# Fitting an antibody Fv to a charged site on an Actinomycetota repressor

The site on this transcriptional repressor from Actinomycetota posed a problem of mixed charge. Arginines lay near a run of helical glutamates, with tyrosine, histidines and exposed loop backbone alongside. An antibody covering such a surface displaces water from both kinds of charge and must offer suitable partners in return.

Target sequence: MSLDLLEDRLREHGYRVTTQRRAVFDAVAGLGHGTHEEILRHAQTVDASLNLSTVYRNLEVLEEIGLVRHAHLGHGSPTYHLADHHRHLHLVCSKCKEVLEVSVDTANPLVDELKTSHGFAVDIDHFAIQGLCSKCQS

Starting Fv: VH: EVQLVESGGGLVQPGGSLKLSCAASGFTFSDHNINWVRQAPGKGLEWVARILDKDDGSDTYYADSVKDRFTISRDDSKNTAYLQMNNLKTEDTAVYYCARYSDSGGSGFAYWGQGTLVTVSS VL: QTVVTQEPSLTVSPGGTVTLTCGSSTGAVTGGNNANWVQQKPGQAPRGLIGSTSYRFSGTPARFSGSLLGGKAALTLSGVQPEDEAEYYCLLTVGALKVFGGGTKLTVL

Structure prediction before any mutation:
Amino acid sequence: MSLDLLEDRLREHGYRVTTQRRAVFDAVAGLGHGTHEEILRHAQTVDASLNLSTVYRNLEVLEEIGLVRHAHLGHGSPTYHLADHHRHLHLVCSKCKEVLEVSVDTANPLVDELKTSHGFAVDIDHFAIQGLCSKCQS
Amino acid sequence: EVQLVESGGGLVQPGGSLKLSCAASGFTFSDHNINWVRQAPGKGLEWVARILDKDDGSDTYYADSVKDRFTISRDDSKNTAYLQMNNLKTEDTAVYYCARYSDSGGSGFAYWGQGTLVTVSS
Amino acid sequence: QTVVTQEPSLTVSPGGTVTLTCGSSTGAVTGGNNANWVQQKPGQAPRGLIGSTSYRFSGTPARFSGSLLGGKAALTLSGVQPEDEAEYYCLLTVGALKVFGGGTKLTVL
């Protein structure tokens, strides 16, 4: 039997379970990382009547109850992803916008150096690196 | 431009009642939760109550300090939220603010009114 | 009853860096507590700075950053300006309720 974390968390925080709210949550889960507009387009495949204000409102709730988090993976609008804690470093291609997830251990030497040399504690969960993927380097 | 304007504050005796209004403009009022936050003179902020948007049934929640004495409500046709305060006590003396969450990312109180003063004194 | 705890006061020199913290009596602060930071200058209404732990609202200067640090929410000001002298409140969500901290008075000297 699958547990429905969305319903449980919504009710714990005093919110109602709605089909539009589930569609937004499922869109975030399906995209991995999505902007408001990407989430809207994905959720509209389930409910064509959804609009951008509905997406904003529902993401607000999902963030408040801790199921969704935002990240700044580029220069544009923030992206949203599930708040399940997996320790990944995000690499974002500046050209094609593809997101590659790699182990946070890849960043350990940099994180350690910043801590030891500059007293800086990196927030790896809100950290992304911009660059060009192998396909976009030509 | 989002605007929240509180009114209805004034002087009232302990045990009395007062009704505050939060008039909203610049956004679709029925799509947003409304919160009341208060600040006693020289003190910090205290969350008081919230009322959820229309899609969440306009359900209400209260801080323990005001539960059973205060009632938050909304009239979406007038773009106005209300705070009915009954059995007022001297510790309810405060500036009362209404506040709304951001609508352009994040989850938190991006929009605040200027406040209305309630003084509970014999 | 959840109590949210902040430093009562902090002092920083112009151009310096300061970190304000926000702890919960019920345990470590997580993303599920939806930490907010609110600025208030004397005689003014509160101004929202940050929601969702680290999301800067429109108009919040880039020198303000929010994070989770050592089981607490944290507001870091880098390159502090004289106009940053204010009281700073943390707000945490606990179930259907919201709880403010006592506020930190930041003095810029």
């Amino acid at each position: 039997m699958s547990l429905d974390l969305l319903e449980d968390r919504l009710r714990e925080h005093g919110y109602r379970v709605t089909t539009q709210r589930r569609a937004v949550f499922d869109a975030v889960a399906g995209l991995g990382h999505g902007t408001h507009e990407e989430i809207l387009r994905h959720a509209q495949t389930v409910d064509a009547s959804l609009n951008l204000s509905t997406v904003y409102r529902n993401l607000e709730v999902l963030e408040e109850i801790g199921l969704v988090r935002h990240a700044h993976l580029g220069h544009g609008s923030p992206t949203y992803h599930l708040a399940d804690h997996h320790r990944h470093l995000h690499l974002v291609c500046s050209k094609c916008k593809e997101v590659l997830e790699v182990s946070v251990d890849t960043a350990n030497p940099l994180v350690d150096e910043l801590k030891t040399s500059h007293g800086f504690a990196v927030d790896i969960d809100h950290f992304a690196i911009q660059g060009l993927c192998s396909k976009c380097q030509s | 431009e989002v605007q929240l304007v509180e009114s209805g504050g004034g002087l009232v005796q302990p045990g009395g009642s007062l009704k505050l209004s939060c008039a909203a403009s610049g956004f679709t009022f029925s799509d947003h939760n409304i919160n009341w936050v208060r600040q006693a003179p020289g003190k910090g902020l205290e969350w008081v109550a919230r009322i959820l948007d229309k899609d969440d049934g306009s359900d209400t929640y209260y801080a323990d300090s005001v539960k059973d004495r205060f009632t938050i409500s909304r009239d979406d046709s007038k773009n106005t939220a209300y705070l009915q305060m009954n059995n007022l006590k001297t510790e309810d003396t405060a500036v009362y603010y209404c506040a709304r969450y951001s609508d352009s990312g994040g989850s938190g109180f991006a929009y605040w009114g200027q406040g209305t003063l309630v003084t509970v004194s014999s | 009853q959840t109590v949210v705890t902040q430093e009562p006061s902090l002092t920083v020199s112009p151009g310096g860096t300061v970190t304000l913290t926000c702890g919960s009596s019920t345990g470590a602060v997580t993303g599920g507590n939806n930490a907010n930071w609110v600025q208030q200058k004397p005689g003014q209404a509160p101004r929202g700075l940050i929601g969702s732990t680290s999301y800067r609202f429109s108009g919040t200067p880039a020198r303000f950053s929010g994070s989770l640090l050592g089981g607490k929410a944290a507001l870091t000001l880098s390159g502090v300006q004289p106009e940053d002298e204010a009281e700073y409140y943390c707000l945490l969500t606990v179930g259907a309720l919201k709880v403010f901290g006592g506020g930190t008075k930041l003095t810029v000297l």

All structures and binding effects described here were computed, and however reasonable they seem, none was measured. Residues are numbered sequentially along each chain, without an antibody numbering scheme. Each candidate was built from and compared with the incumbent, the best design up to that point.

## Heavy-chain Asp53Tyr

Heavy-chain Asp53Tyr, in CDR-H2, was predicted to weaken binding greatly. The aspartate had formed a salt bridge with target Arg57, and the candidate could not be placed reliably on the target. A bulky neutral ring probably suited this acidic loop poorly.

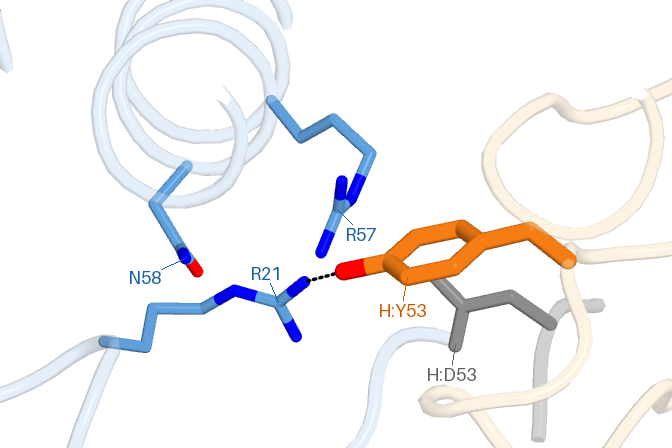
Heavy-chain Asp53Tyr, with the old side chain in gray, the new one in orange, and target Arg21, Arg57 and Asn58 in blue. These views use one predicted model apiece and draw its polar contacts as dashes; some don't hold up in repeat predictions, and the text doesn't count them.

## Heavy-chain Ser107Gly

With heavy-chain Ser107Gly, in CDR-H3, predicted binding was sharply reduced. Serine had hydrogen-bonded to the backbone of target Glu60 and rested against target Glu64. No dependable complex emerged, but glycine may have left too little packing surface and too flexible a loop.

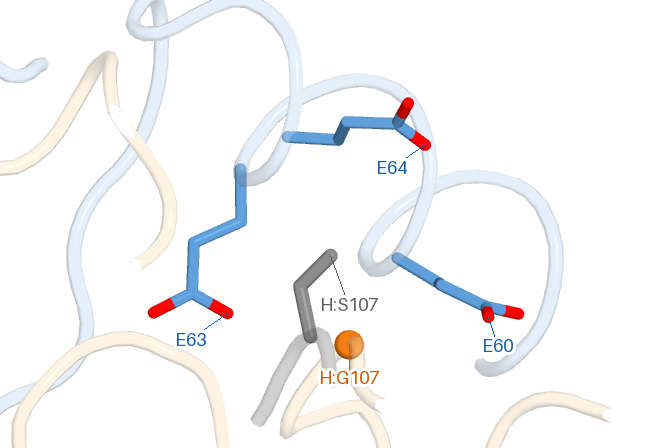
Heavy-chain Ser107Gly beside target Glu60, Glu63 and Glu64.

## Heavy-chain Asn33Trp, Asp55Trp and Ser102His with light-chain Thr93Lys

Heavy-chain Asn33Trp, Asp55Trp and Ser102His, combined with light-chain Thr93Lys, were computed to be highly unfavorable. Heavy-chain Asp55 had paired with target Arg57, and light-chain Thr93 had lain against target Glu64. Heavy-chain Asn33 and Ser102 had only grazed target Tyr15 and Glu60, respectively. Added bulk and a lost charge were plausible causes, but the new geometry was uncertain and no single substitution could be blamed.

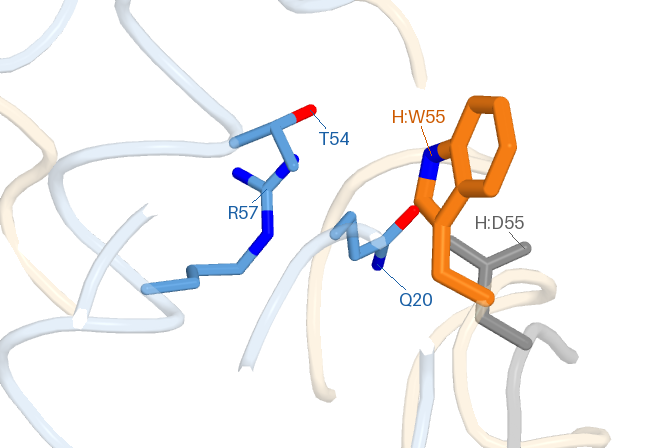
Heavy-chain Asp55Trp near target Gln20, Thr54 and Arg57.

## Heavy-chain Asp59Ser

Heavy-chain Asp59Ser, in CDR-H2, left predicted binding essentially unchanged. A salt bridge to target Arg16 disappeared, and serine found no lasting partner. Heavy-chain Asp53 also lost its bridge to target Arg57, while heavy-chain Asp56 traded a backbone hydrogen bond to target Arg16 for packing against target Tyr15. Some of the loop's ion pairs therefore seemed dispensable, or at least replaceable. The starting design remained the incumbent.

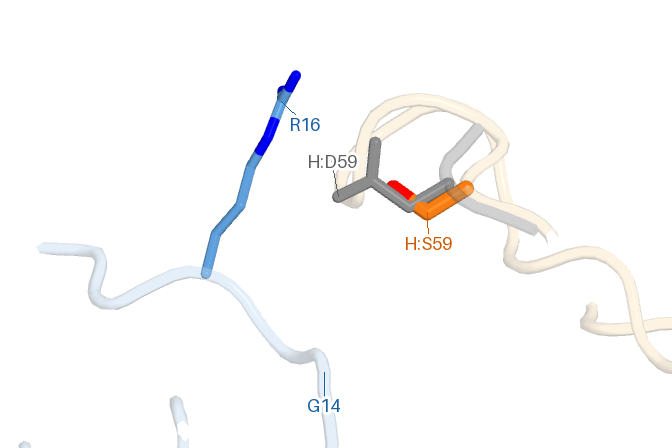
Heavy-chain Asp59Ser with target Gly14 and Arg16.

## Light-chain Thr53Ile

The candidate carrying light-chain Thr53Ile, in CDR-L2, was expected to be a stronger binder and became the incumbent. Neither threonine nor isoleucine held a consistent contact with the target, so the contacts did not explain the gain. Exchanging a hydroxyl for more hydrocarbon might have changed how the loop settled.

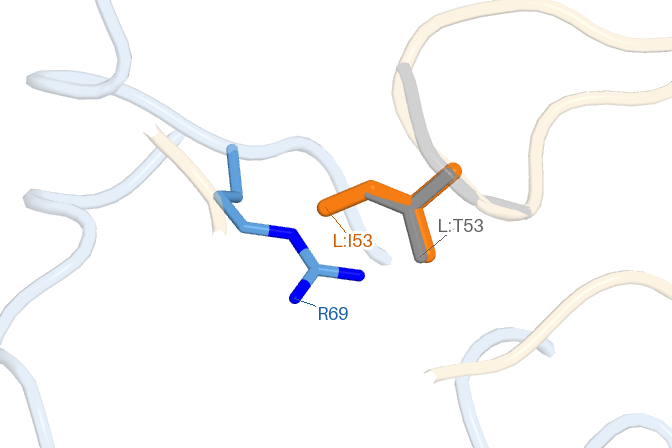
Light-chain Thr53Ile near target Arg69, with the old binder superimposed on the new pose.

## Heavy-chain Ser107Arg

Heavy-chain Ser107Arg was expected to hurt badly. In the incumbent, serine lay against target Glu60 and Glu64 and hydrogen-bonded to the backbone of the former. Arginine offered a complementary charge, yet no convincing bound arrangement was found. The space against the target helix was probably too tight for so long a side chain.

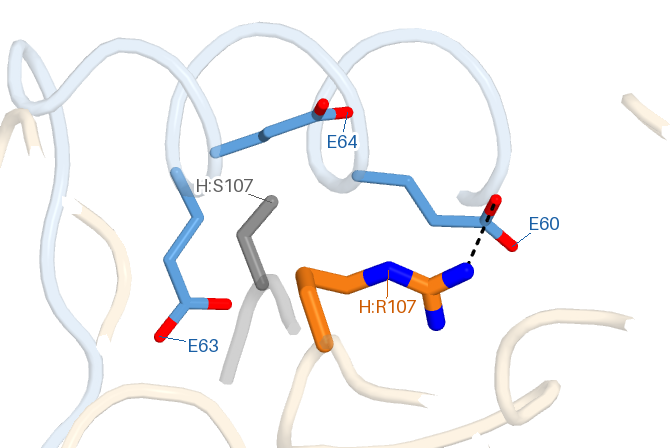
Heavy-chain Ser107Arg alongside target Glu60, Glu63 and Glu64.

## Light-chain Ser52Tyr

Light-chain Ser52Tyr, in CDR-L2, gave a candidate expected to be a much weaker binder. Serine had only brushed target Glu63 and His70, and tyrosine's contacts could not be assigned with confidence. One reading was that the ring did not fit, since a lightly contacting residue need not have free space around it.

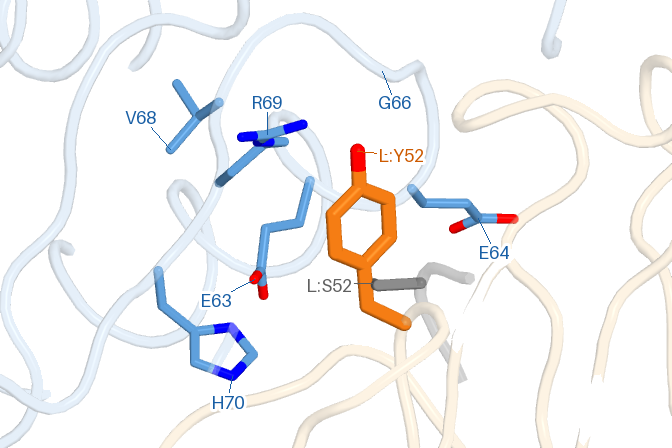
Light-chain Ser52Tyr among target residues including Glu63, Arg69 and His70.

## Light-chain Ala35Pro

Predicted binding was about the same after light-chain Ala35Pro, in CDR-L1. Neither residue engaged the target steadily. Elsewhere, heavy-chain Arg50 lost its hydrogen bond to the backbone of target His13, apparently at little cost. The proline was not carried forward.

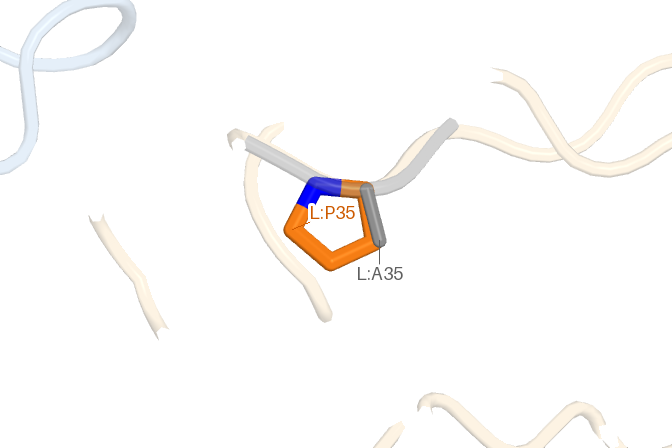
Light-chain Ala35Pro, with no target residue near enough to be drawn.

## Heavy-chain Leu52Lys with light-chain Ile53Thr, Ser54Asn and Phe57Tyr

Together, heavy-chain Leu52Lys and light-chain Ile53Thr, Ser54Asn and Phe57Tyr were predicted to weaken binding severely. Heavy-chain Leu52 had packed against target Tyr15. Light-chain Ser54 had skimmed target Asp123, Asp125 and His126, while light-chain Ile53 and Phe57 had no persistent contacts. The candidate's placement was unresolved. It put a charge at a hydrophobic contact and reversed the earlier isoleucine substitution; either could have contributed, but the effects were inseparable.

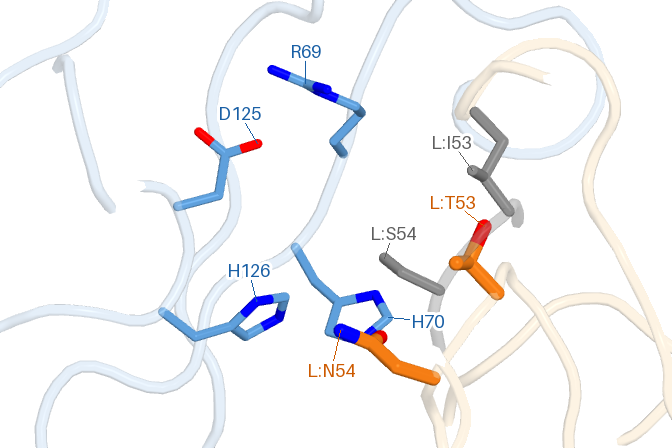
Light-chain Ser54Asn and Ile53Thr with target Arg69, His70, Asp125 and His126.

## Heavy-chain Asp53Gly, Asp55Thr and Asp56Thr with light-chain Tyr55Pro

Heavy-chain Asp53Gly, Asp55Thr and Asp56Thr, together with light-chain Tyr55Pro, greatly reduced predicted binding. The first two aspartates had paired with target Arg57, and the third had paired with target Arg21 and hydrogen-bonded with target Arg16. Light-chain Tyr55 had leaned on target His70. No trustworthy complex resulted. Stripping so much negative charge from CDR-H2 was a likely cause, although losing the tyrosine ring could also have mattered.

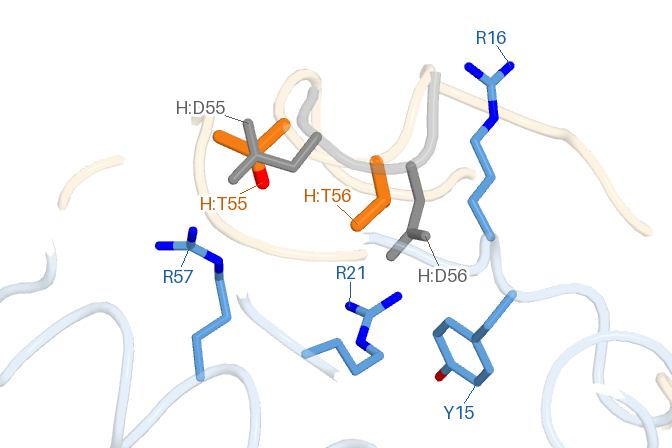
Heavy-chain Asp56Thr and Asp55Thr, superimposed on the earlier design's pose, with target Tyr15, Arg16, Arg21 and Arg57.

## Heavy-chain Arg50Phe

Heavy-chain Arg50Phe, in CDR-H2, was computed to be unfavorable. Arginine had linked a target loop and helix, hydrogen-bonding to target Tyr15 and the target His13 backbone while forming a salt bridge with target Glu64. The new binding mode was uncertain, but phenylalanine can supply none of that polar chemistry, which probably accounted for the loss.

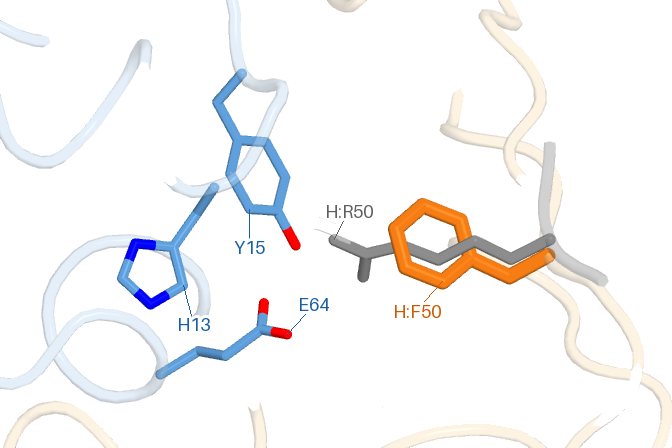
Heavy-chain Arg50Phe beside target His13, Tyr15 and Glu64.

## Heavy-chain Asp56Gly

On its own, heavy-chain Asp56Gly was expected to hurt substantially. The aspartate had formed a salt bridge with target Arg21 and hydrogen bonds with target Arg16 that involved the backbone of each residue. The candidate had no well-defined position on the target. Glycine removed the carboxylate and may also have loosened CDR-H2, suggesting that this aspartate served as an anchor.

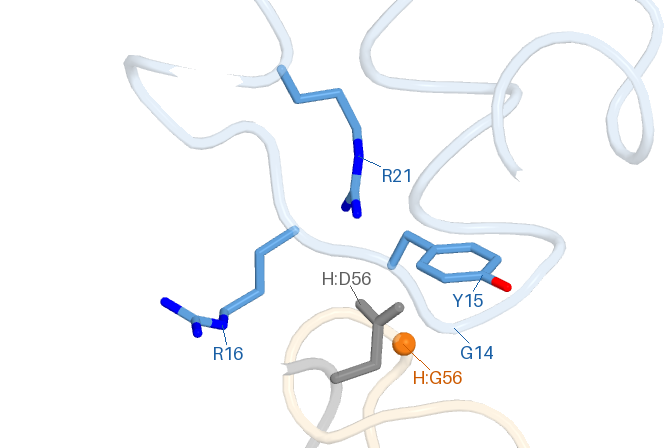
Heavy-chain Asp56Gly near target Gly14, Tyr15, Arg16 and Arg21.

## Heavy-chain Ser107Pro

Heavy-chain Ser107Pro was predicted to strengthen binding and joined light-chain Ile53 in the incumbent. Serine's hydrogen bond to the backbone of target Glu60 was lost, and packing shifted from target Glu60 and Glu64 to Glu63 and Glu64. That hydrogen bond thus appeared unnecessary. Read alongside glycine and arginine, the result suggested a preference for a compact side chain that filled the space and restrained the loop.

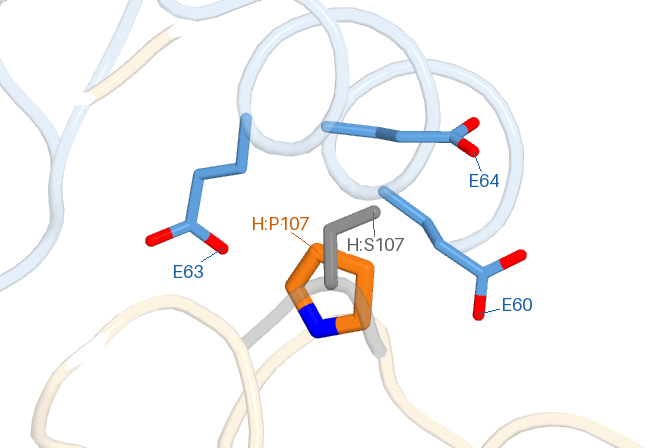
Heavy-chain Ser107Pro with target Glu60, Glu63 and Glu64.

## Heavy-chain Arg50Tyr

With heavy-chain Arg50Tyr, the Fv was expected to be a far weaker binder. The incumbent's arginine hydrogen-bonded to target Tyr15 and paired with target Glu64, whereas the tyrosine could not be located with confidence. As with phenylalanine, the missing positive charge was a likely cause, and a hydroxyl apparently could not compensate.

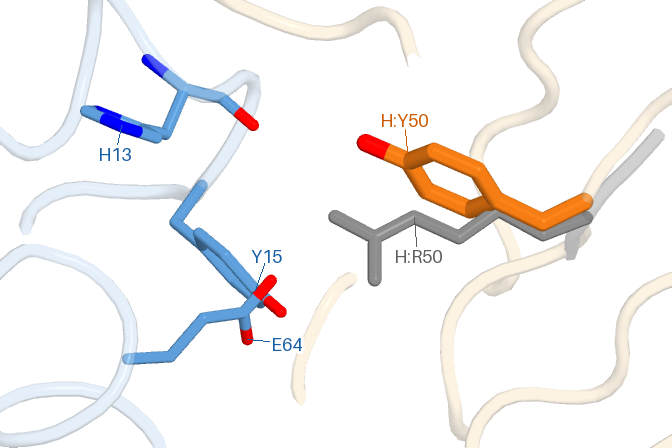
Heavy-chain Arg50Tyr near target His13, Tyr15 and Glu64.

## Heavy-chain Gly57Asp and Ser102Gly with light-chain Gly31Glu and Gly32Ala

Heavy-chain Gly57Asp and Ser102Gly, with light-chain Gly31Glu and Gly32Ala, improved predicted binding, and all were kept. Where glycine had only grazed target Arg16, heavy-chain Asp57 packed against it and formed a salt bridge. Light-chain Glu31 turned a glancing contact with target Gly66 into packing. Heavy-chain Gly102 still just brushed target Glu60, and light-chain Ala32 remained peripheral, adding target Arg9 to its faint contacts.

Elsewhere, light-chain Ile53 came to rest on target Arg69, and heavy-chain Asp56 gained packing with target Tyr15 while its backbone lost a hydrogen bond to target Arg16. The new salt bridge was an attractive explanation, but no candidate isolated it.

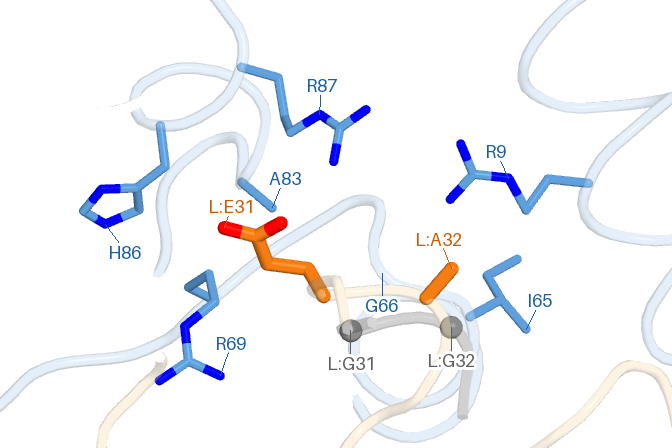
Light-chain Gly32Ala and Gly31Glu among target residues including Arg9, Ile65 and Gly66.

## The resulting design

The best design carried heavy-chain Gly57Asp, Ser102Gly and Ser107Pro with light-chain Gly31Glu, Gly32Ala and Thr53Ile. It was expected to be a far stronger binder than the starting Fv, although its interface was modelled with only moderate confidence.

Final Fv: VH: EVQLVESGGGLVQPGGSLKLSCAASGFTFSDHNINWVRQAPGKGLEWVARILDKDDDSDTYYADSVKDRFTISRDDSKNTAYLQMNNLKTEDTAVYYCARYGDSGGPGFAYWGQGTLVTVSS VL: QTVVTQEPSLTVSPGGTVTLTCGSSTGAVTEANNANWVQQKPGQAPRGLIGSISYRFSGTPARFSGSLLGGKAALTLSGVQPEDEAEYYCLLTVGALKVFGGGTKLTVL

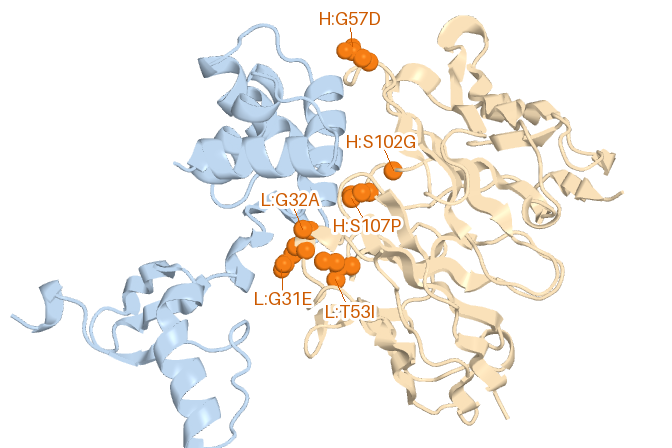
The final complex, with the target in pale blue, the binder in pale orange, and side chains that differ from the start as orange spheres.

## What the predictions favored

Opposite target Arg16, Arg21 and Arg57, the predictions favored acidic side chains, supplied by heavy-chain Asp31, Asp55, Asp56, Asp57 and Asp59. Among these, Asp56 had the clearest individual support, while Asp59 tolerated serine. Opposite target Glu64 they favored heavy-chain Arg50, accompanied by light-chain Lys98, which was never varied.

Against the target's glutamate-bearing helix, compact, rigid heavy-chain Pro107 was preferred. Light-chain Ile53 was also favored and ended up against target Arg69. Heavy-chain Leu52 and light-chain Tyr55 covered target Tyr15 and His70, respectively, though neither was tested alone.

The predictions argued against aromatic rings at heavy-chain positions 50 and 53 or light-chain position 52, glycine at heavy-chain positions 56 and 107, and arginine at heavy-chain position 107. Complementary charge appeared useful only where the side chain also fitted.